# Reading an antibody interface on YgiN

The starting design was an antibody Fv that sat against a helix of YgiN, a quinol monooxygenase from Pseudomonadota. Its VH loops lay along the helix, while a VL loop covered one end.

Target sequence: MITRYAMFEGRLKDGKTQAFRDGIRDRLVPILKTFDGVLEVSIAFTNERDEGAPDLPLILAVSYPDVDTMRAALASPAREHAIEVTGEIFAECFDGHIHHHVTERTAYPV

Starting Fv: VH: QVQLVQSGAEVKKPGSSVKVSCKASGYRTKFFVISWVRQAPGQGLEWIGGIAPFFEITNYNAKFQGRVTITVDKSTTTAYMELSSLRSEDTAVYFCARLRLGSPDDKGHVWGQGTTVTVSS VL: DIQMTQSPSSLSASVGDRVTITCKASQSVSSYLAWYQQKPGKAPKFLIYAASNRASGVPDRFSGSGSGTDFTLTISSLQPEDFATYFCQQLKYFPTTFGQGTKLEIK

The two are predicted to dock like this:
């Protein structure tokens, strides 16, 4: 399974934590769920981090069955919509940047 | 408020190239998309492509692939569309626009004023 | 590519008339459909989004309906400023595509 992680690195603006989390959950996630061939969208909002760790208010993951499915999904108008909605959330709530890691992910249910 | 201001009209010979500019202002975020659309005289609208510059993403209509290049100068927030190997059927008004593709609930479509490109012998 | 076919290509009408323009997509575009008004020498003006919602500042006489493949723009009582060309656009797939336009002329 191919999972594309987006690491939101930076700082939430003062008083904007809930607005950021609501924007991601209510505006961005629904768009990502429309990507063709997407298996899963997951969001992780950071509540605690180790001393000295990068400030990552959000770790976002989108999973696909393979790289070709991922590339096709990213080549769609839905990606342009996601980009612009992310920009609106950044303008209101967040000072930072996003970096991506495309991974081979394996889950081991217990 | 987003505004898009385009370069002036151009007259070109077949086989040459044209580069149209589109200066954007009023964006509140670096995460924007600029699209290019053309309209031949008395005809409908035709999408050429678009660019999301801060993610370095460019999408082209396959009809123009190989002849069109869309770029942005991020320092001036100016988009460019260059069309090469011009033919008479490329005579059109060329618009840059914020179209918000994939966004059914869009309130903020913005169009440049258009740039007339005439291709004649 | 998704073909958008408008009907009619042109039409003559009088102030106060009710006008209906249709747009048909070659495959489903869900509700990813916009309508535009364009006057000669001007950029298109956004009228309807999501097939049925008026854009900001668009008068109540404009309405849109439909989903999937069949869409309608209705002008309930024409005003002098409504004589223009009207386009539909699907926004779901690359390349985004437009109808060929409907020219609405005064009679």
């Amino acid at each position: 399974m191919i999972t594309r992680y987006a690491m939101f690195e930076g700082r939430l603006k003062d008083g904007k934590t809930q607005a950021f989390r609501d924007g991601i959950r209510d505006r961005l996630v629904p768009i990502l769920k429309t990507f063709d061939g997407v298996l899963e969208v997951s969001i992780a909002f950071t509540n605690e981090r180790d001393e000295g760790a990068p400030d990552l208010p959000l770790i976002l993951a989108v999973s696909y069955p393979d790289v070709d499915t991922m590339r096709a999904a990213l080549a769609s108008p839905a990606r342009e919509h996601a980009i612009e909605v992310t920009g609106e959330i950044f303008a209101e709530c967040f000072d930072g940047h996003i970096h991506h890691h495309v991974t081979e992910r394996t889950a081991y249910p217990v | 408020q987003v505004q898009l201001v385009q370069s002036g009209a151009e007259v070109k010979k077949p086989g040459s190239s044209v580069k149209v500019s589109c200066k954007a202002s009023g964006y509140r975020t670096k995460f924007f998309v600029i699209s290019w659309v053309r309209q031949a005289p008395g005809q409908g609208l035709e999408w050429i492509g678009g660019i999301a510059p801060f993610f370095e993403i460019t999408n082209y209509n396959a009809k123009f692939q190989g002849r069109v290049t869309i770029t942005v100068d991020k320092s001036t927030t100016t988009a460019y569309m260059e069309l090469s190997s011009l033919r008479s059927e490329d005579t059109a008004v060329y618009f840059c626009a914020r179209l918000r593709l994939g966004s059914p609930d869009d309130k903020g479509h913005v169009w440049g004023q258009g740039t007339t490109v005439t291709v004649s012998s | 590519d998704i073909q958008m076919t408008q009907s009619p290509s042109s039409l003559s009408a009088s102030v106060g008339d009710r006008v209906t323009i249709t747009c048909k997509a070659s495959q489903s575009v869900s509700s990813y459909l916009a309508w535009y008004q364009q006057k000669p020498g001007k950029a298109p003006k956004f009228l309807i989004y999501a097939a049925s919602n008026r854009a900001s500042g668009v008068p109540d006489r404009f309405s849109g309906s439909g989903s999937g493949t069949d869409f309608t723009l209705t002008i309930s009582s024409l005003q002098p400023e409504d004589f223009a060309t009207y386009f539909c656009q699907q926004l779901k797939y690359f390349p985004t595509t437009f109808g060929q336009g409907t020219k609405l002329e005064i009679k």

All structures and binding effects described here came from computation, not measurement. Numbering is sequential along each chain; antibody residues are marked VH or VL, and all others belong to the target.

VH Phe31 lay across target Ile83, Thr86, Gly87 and Phe90. Target Glu84 took a backbone hydrogen bond from VH Val33 and formed salt bridges with VH Arg98 and VH Arg100. At the start of the helix, VL Phe94 covered target Ala75, Ser76, Pro77 and Glu80.

## The heavy-chain loops along the helix

Trial 1 combined VH F32Y/V33T with VL F94L. This binder was predicted to engage the target more tightly than the starting design, and became the reference, the best design so far and the base for further mutations. VH Tyr32 settled against Glu84, and the hydroxyl of VH Thr33 added a hydrogen bond to that glutamate. The smaller VL Leu94 gave up Glu80. Better contact with Glu84 may have helped, but no mutation was tested alone.

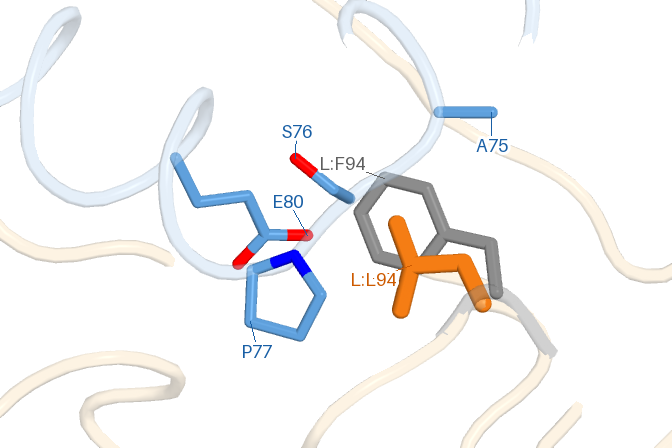
VL F94L beside target Ala75, Ser76, Pro77 and Glu80, with the old side chain in gray overlaid on the new pose, the new one in orange and the target in blue. Each close-up shows one of several predicted models, with close polar atoms joined by dashes; the text follows the consensus of the predictions, so the two can differ.

In trial 2, the predicted effect of VH F55I/L101D/G102T with VL K92V was to reduce binding sharply. In the reference, VH Phe55 covered Thr86, Gly87 and Phe90, VH Leu101 rested on Pro77, and VL Lys92 formed a salt bridge with Asp36. The variant could not be placed reliably, so lost nonpolar packing and lost charge pairing were only plausible causes.

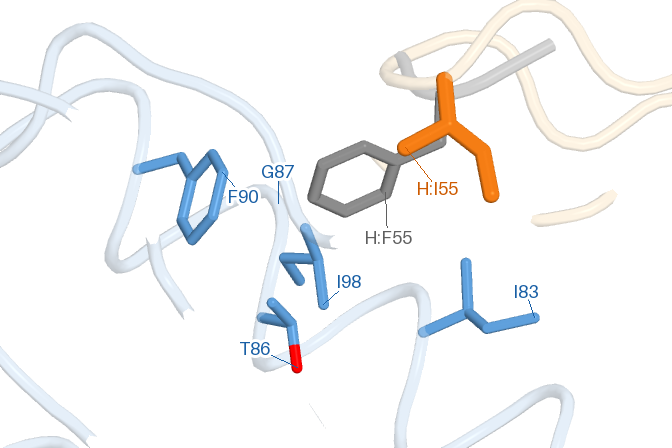
VH F55I, with target Ile83, Thr86, Gly87 and Phe90.

Trial 3 tested VH F31Y alone, and modelled binding strength was far lower than for the reference. The ring in CDR-H1 kept Gly87 and Ala91 but traded Glu88 for Phe90. The salt bridge from VH Arg28 to Glu88 disappeared, as did the backbone hydrogen bond from VH Thr33 to Glu84. Accommodating one extra hydroxyl apparently disturbed the surrounding loop.

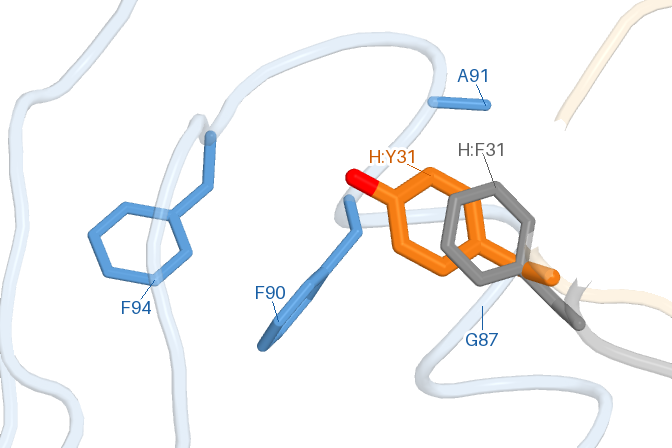
VH F31Y overlaid on the new pose, near target Gly87, Phe90 and Ala91.

Swapping in VH F31A/Y32K/F54L in trial 4 left a much weaker predicted binder. VH Phe31 and VH Phe54 had both lain against Gly87 and Ala91, with VH Tyr32 on Glu84. No dependable pose emerged, perhaps because removing these rings together took away too much packing surface.

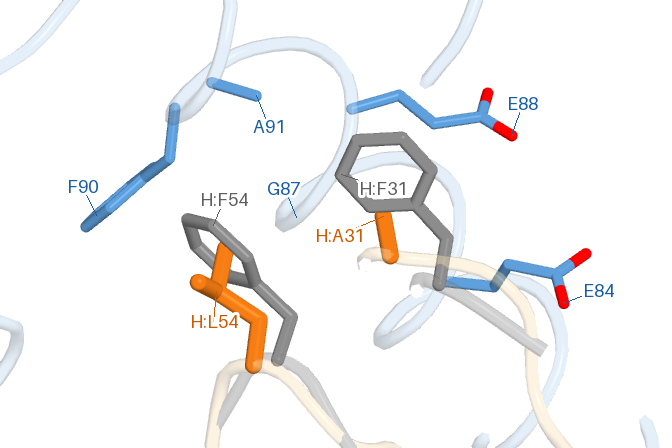
VH F31A/F54L, with target Gly87, Glu88, Phe90 and Ala91.

Trial 5's binder, bearing VH F55I/R100K/L101A and VL Y93L, was predicted to engage the target far less tightly than the reference. VH Arg100 and VL Tyr93 had only grazed the target, whereas VH Phe55 and VH Leu101 had lain against the helix. Shrinking the latter pair seemed the likelier cause, though the new pose was too uncertain to tell.

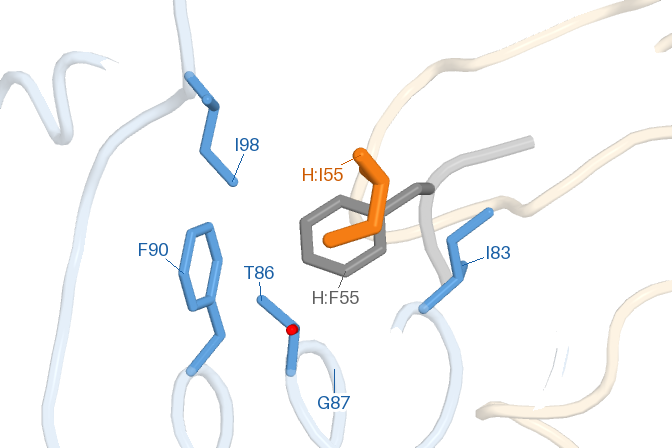
VH F55I beside target Thr86, Gly87 and Phe90.

## CDR-L3 and CDR-H1, at opposite ends of the helix

Trial 6 introduced VH Y32F/T33V with VL L91V/L94F, which reduced predicted binding. This amounted to the starting design plus VL Val91, which skimmed Pro77 just as leucine had. VL Phe94 regained Glu80, but VH Phe32 drew back from Glu84, and VH Val33 could offer that glutamate no side-chain hydrogen bond. The contacts largely reversed those of trial 1.

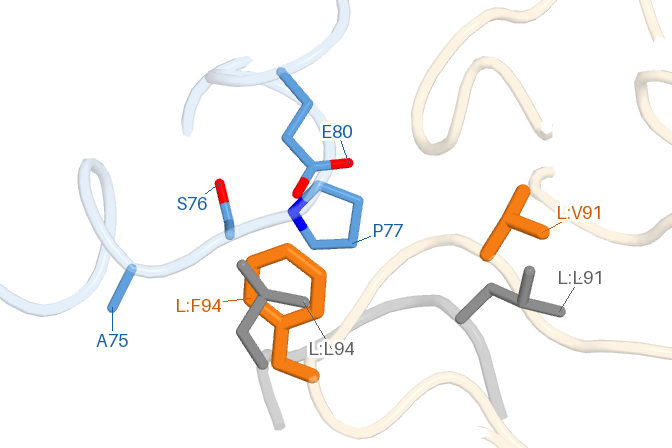
VL L91V/L94F, with target Ala75, Ser76, Pro77 and Glu80.

For trial 7, VH R28S/F31Y/F54D with VL K92Y, computed binding was far weaker than for the reference, and the pose was unresolved. The mutations removed the charges that had paired VH Arg28 with Glu88 and VL Lys92 with Asp36. They also put aspartate where VH Phe54 had covered Gly87, Phe90 and Ala91, probably a poor match for that nonpolar patch.

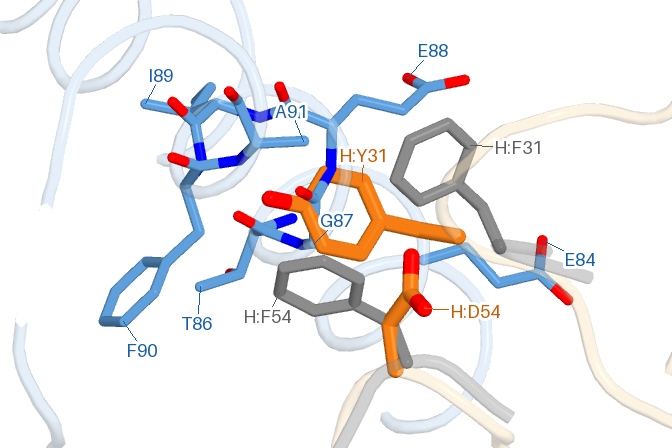
VH F31Y/F54D laid onto the reference pose, near target Gly87, Glu88, Phe90 and Ala91.

Swapping in VL L91T alone in trial 8 gave a stronger predicted binder, which became the reference. Threonine, like leucine, hardly reached Pro77, so its own contacts did not explain the gain. In CDR-H3, however, VH Gly102 gained a backbone hydrogen bond to His81, and VH Pro104 came to rest on the same histidine. The smaller side chain may have let that loop settle differently.

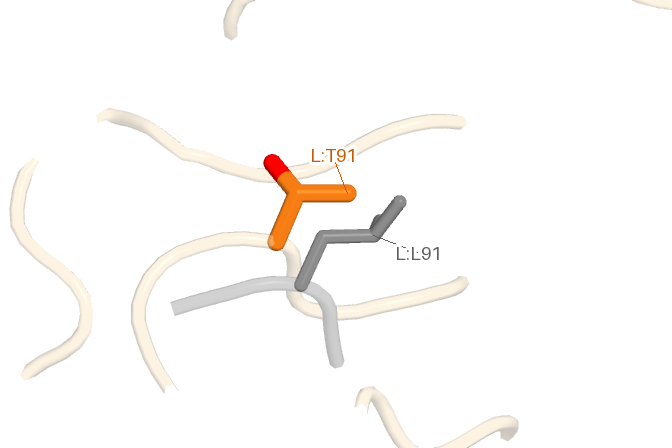
VL L91T, with no target residue near enough to be drawn.

In trial 9, the binder bearing VH F31Y/T33V and VL L94F was predicted to hold the target far less tightly than the reference. VH Val33 lost threonine's side-chain hydrogen bond, while VL Phe94 reached Glu80. The pose shifted: VH Tyr31 left Gly87, Glu88 and Ala91 for Phe90, and VH Phe54 came off Gly87 and Phe90. That rearrangement of the rings probably contributed.

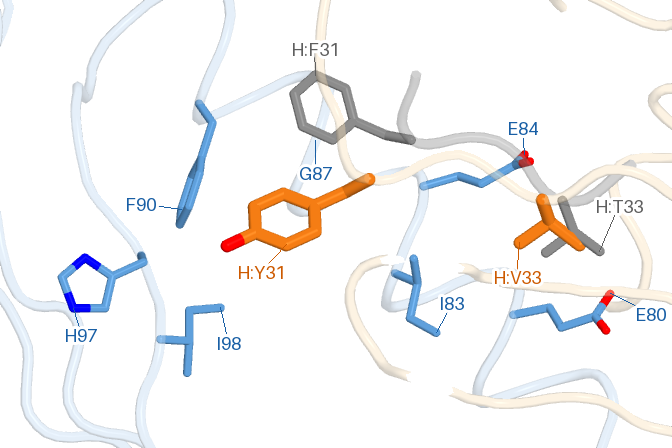
VH F31Y/T33V overlaid on the new pose, with target Glu80, Glu84, Gly87 and Phe90.

Trial 10 applied VH F31Y alone to the updated reference, and its computed effect was to reduce binding. This time tyrosine kept phenylalanine's contacts with Gly87, Glu88 and Ala91, but VH Phe54 lost Ala91. A new hydrogen bond from VL Tyr93 to Asp36 evidently did not compensate. The penalty was milder than in trial 3, yet again suggested that the hydroxyl fitted poorly here.

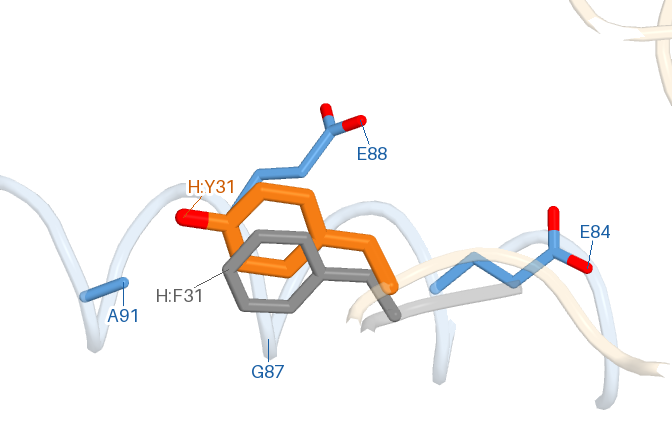
VH F31Y beside target Glu84, Gly87, Glu88 and Ala91.

## CDR-H3 and the middle of the helix

Trial 11 paired VH T33V/R100P with VL S30G, and predicted binding was about level with the reference, which was kept. Proline removed the salt bridge from VH Arg100 to Glu84, but VH Arg98 formed one instead. VH Val33 exchanged a side-chain hydrogen bond for packing on Glu84, and VL position 30 made no lasting contact either way. Gains and losses appeared to cancel.

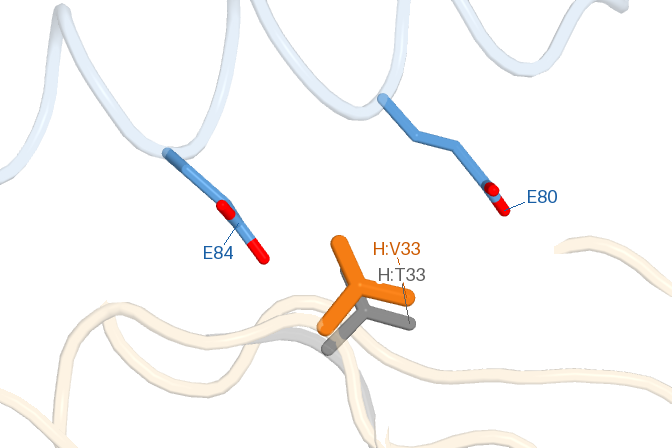
VH T33V, with target Glu80 and Glu84.

Introducing VH F31Y/Y32F/P104Y and VL L94F in trial 12 left a far weaker binder in the prediction. VH Tyr104 stayed on His81 and VL Phe94 added Glu80, but VH Phe32 loosened from Glu84. VH Tyr31 moved from Glu88 to Phe90, while VH Phe54 lost Gly87 and Ala91 and VH Phe55 lost Phe90. Disturbed aromatic packing was again a likely factor.

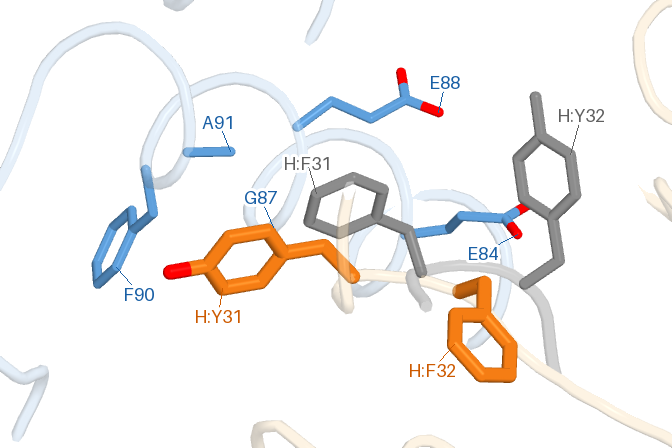
VH F31Y/Y32F, with target Glu84, Gly87, Glu88, Phe90 and Ala91.

Trial 13's binder, carrying VH T33V/P104L and VL T91L/L94F, was predicted to engage the target more tightly than the reference, and replaced it. Where proline had touched His81, VH Leu104 reached Pro30, a nonpolar partner outside the main helix. VH Val33 kept the backbone bond to Glu84, VL Phe94 exchanged Ala75 for Glu80, and VL Leu91 remained peripheral. VH Asn59 also gained a hydrogen bond to Glu80, and VH Arg98 a salt bridge to Glu84. Together these apparently outweighed the lost contacts, though no mutation was isolated.

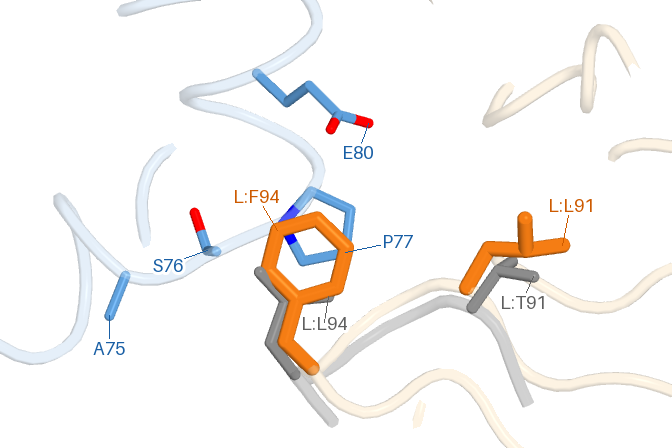
VL T91L/L94F beside target Ala75, Ser76, Pro77 and Glu80.

## CDR-H1 and CDR-H2 around Gly87

In trial 14, VH F31Y/F55Y/L104R with VL K92A cut predicted binding steeply. VH Arg104 lost Pro30, and VL Ala92 could not pair with Asp36. In a shifted pose, VH Tyr31 lay on Gly87 and Phe90, VH Tyr55 moved to Ile83, and VH Phe54 left its patch. With losses across the interface, no single cause stood out.

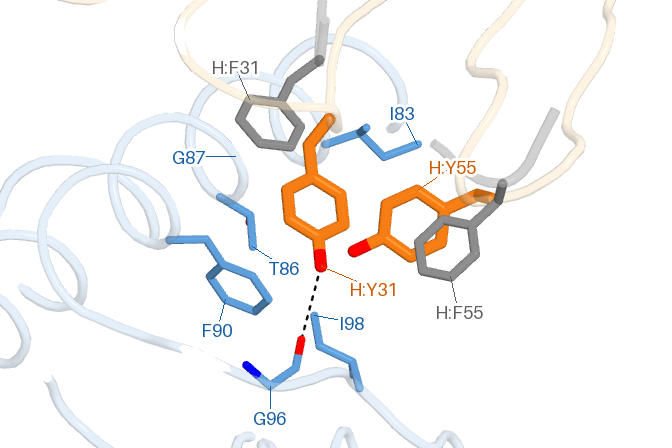
VH F31Y/F55Y overlaid on the new pose, with target Ile83, Thr86, Gly87 and Phe90.

For trial 15, VH Y32R/G50A/F55I, modelled binding strength was far below the reference. VH Arg32 gained a salt bridge to Glu88, and VH Ala50, like glycine, only brushed Glu80. VH Ile55 touched Ile83 instead of Thr86, Gly87 and Phe90. A branched side chain probably could not cover the shallow surface at a helical glycine as a flat ring had.

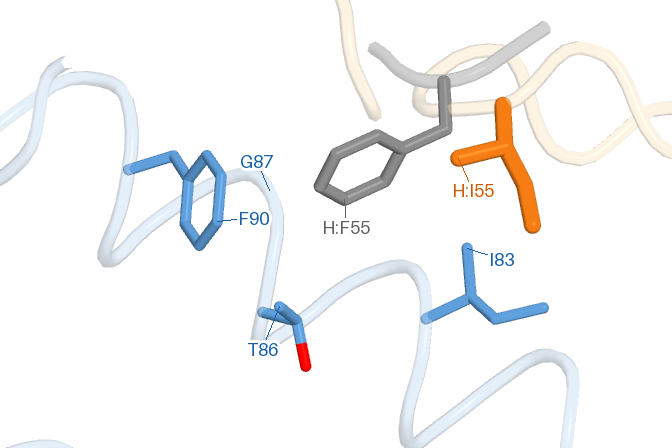
VH F55I near target Ile83, Thr86, Gly87 and Phe90.

Swapping in VH V33R/G50N/F54N in trial 16 produced a much weaker predicted binder, with no trustworthy pose. Arginine might seem suited to Glu80 and Glu84, but it is far longer than the valine that had sat against them. Asparagine added bulk at VH position 50, near Glu80, and replaced the nonpolar ring of VH Phe54. Crowding and lost packing were both possible.

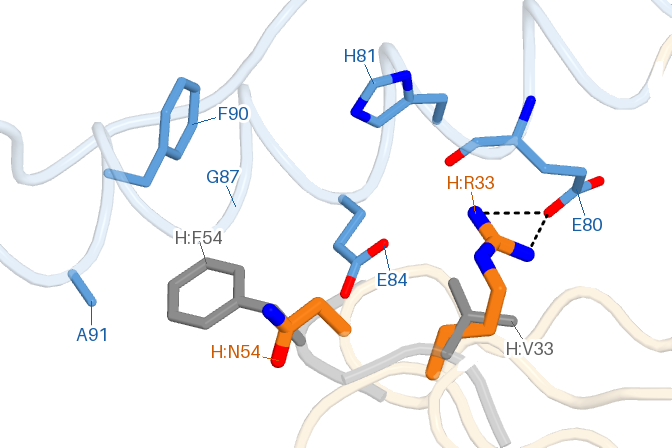
VH V33R/F54N, with target Glu80, Glu84, Gly87, Phe90 and Ala91.

The binder in trial 17, bearing VH F31Y/Y32L and VL F94L, was predicted to engage the target far less tightly than the reference. VH Leu32 stayed at the fringe of Glu84, and VL Leu94 lost Glu80. VH Tyr31 traded Glu88 for Phe90 as VH Phe54 lost Gly87 and Ala91, suggesting the same disturbance as in trial 12.

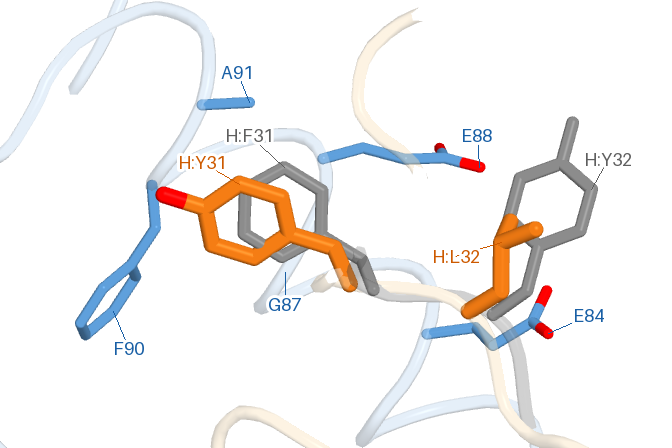
VH F31Y/Y32L overlaid on the new pose, near target Glu84, Gly87, Glu88 and Phe90.

Trial 18 combined VH Y32H/F54M with VL Y32R, and the computed effect was a large drop in binding. VH His32 made only glancing contacts, while VL Arg32 gained a hydrogen bond to Thr34. VH Met54 kept Gly87 and Phe90 but lost Ala91. Flexible methionine may have been a poor substitute for a rigid ring, though these modest changes did not fully explain the drop.

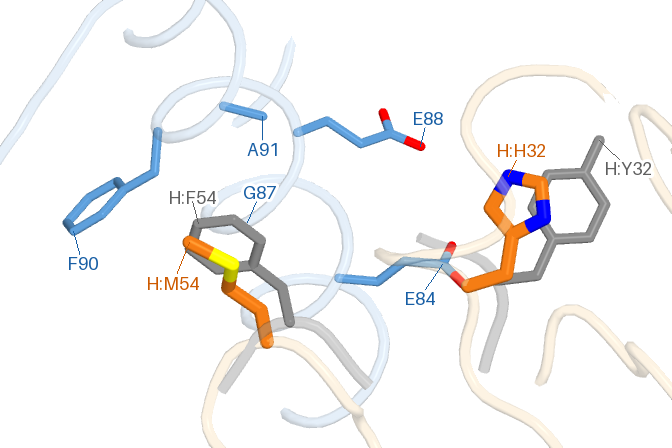
VH Y32H/F54M, with target Glu84, Gly87, Glu88, Phe90 and Ala91.

## The whole interface

The best design came from trial 13 and was predicted to bind far better than the start. Because other mutations had been reversed along the way, it differed only by VH F32Y/P104L.

Final Fv: VH: QVQLVQSGAEVKKPGSSVKVSCKASGYRTKFYVISWVRQAPGQGLEWIGGIAPFFEITNYNAKFQGRVTITVDKSTTTAYMELSSLRSEDTAVYFCARLRLGSLDDKGHVWGQGTTVTVSS VL: DIQMTQSPSSLSASVGDRVTITCKASQSVSSYLAWYQQKPGKAPKFLIYAASNRASGVPDRFSGSGSGTDFTLTISSLQPEDFATYFCQQLKYFPTTFGQGTKLEIK

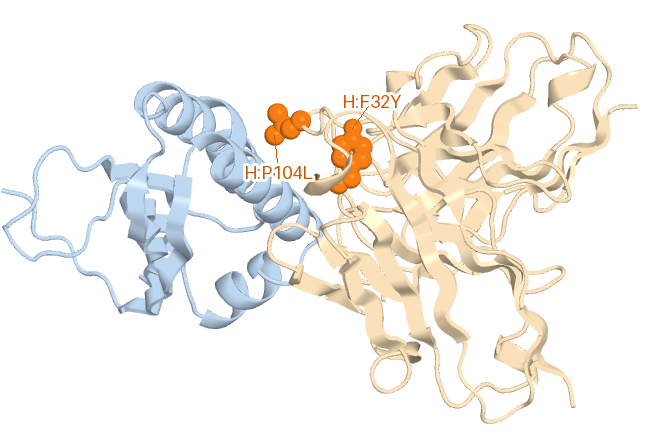
The final complex, with the target in pale blue, the binder in pale orange and the VH F32Y/P104L side chains as orange spheres.

The predictions favored phenylalanines at VH positions 31, 54 and 55, clustered around target Gly87 and covering Phe90 and Ala91. The evidence was most direct at VH position 31, where tyrosine alone lowered predicted binding. The other two rings were only replaced alongside further mutations, though always with large losses.

Along the acidic middle of the helix, the models favored a compact valine or threonine at VH position 33, with its backbone bonded to Glu84. In the best design, VH Asn59 bonded to Glu80, VH Arg98 paired with Glu84 and VH Lys107 with Glu88, while VH Tyr32 sat at the edge. Nonpolar side chains held the flanks: VH Leu104 on Pro30, and VH Leu101 and VL Phe94 on Pro77. VL Lys92 and VL Tyr93 supplied a positive charge and a hydrogen bond for Asp36.

The changes to avoid, by these predictions, were those that shrank the three clustered phenylalanines or made them more polar. A new salt bridge or hydrogen bond elsewhere never rescued a variant that did so.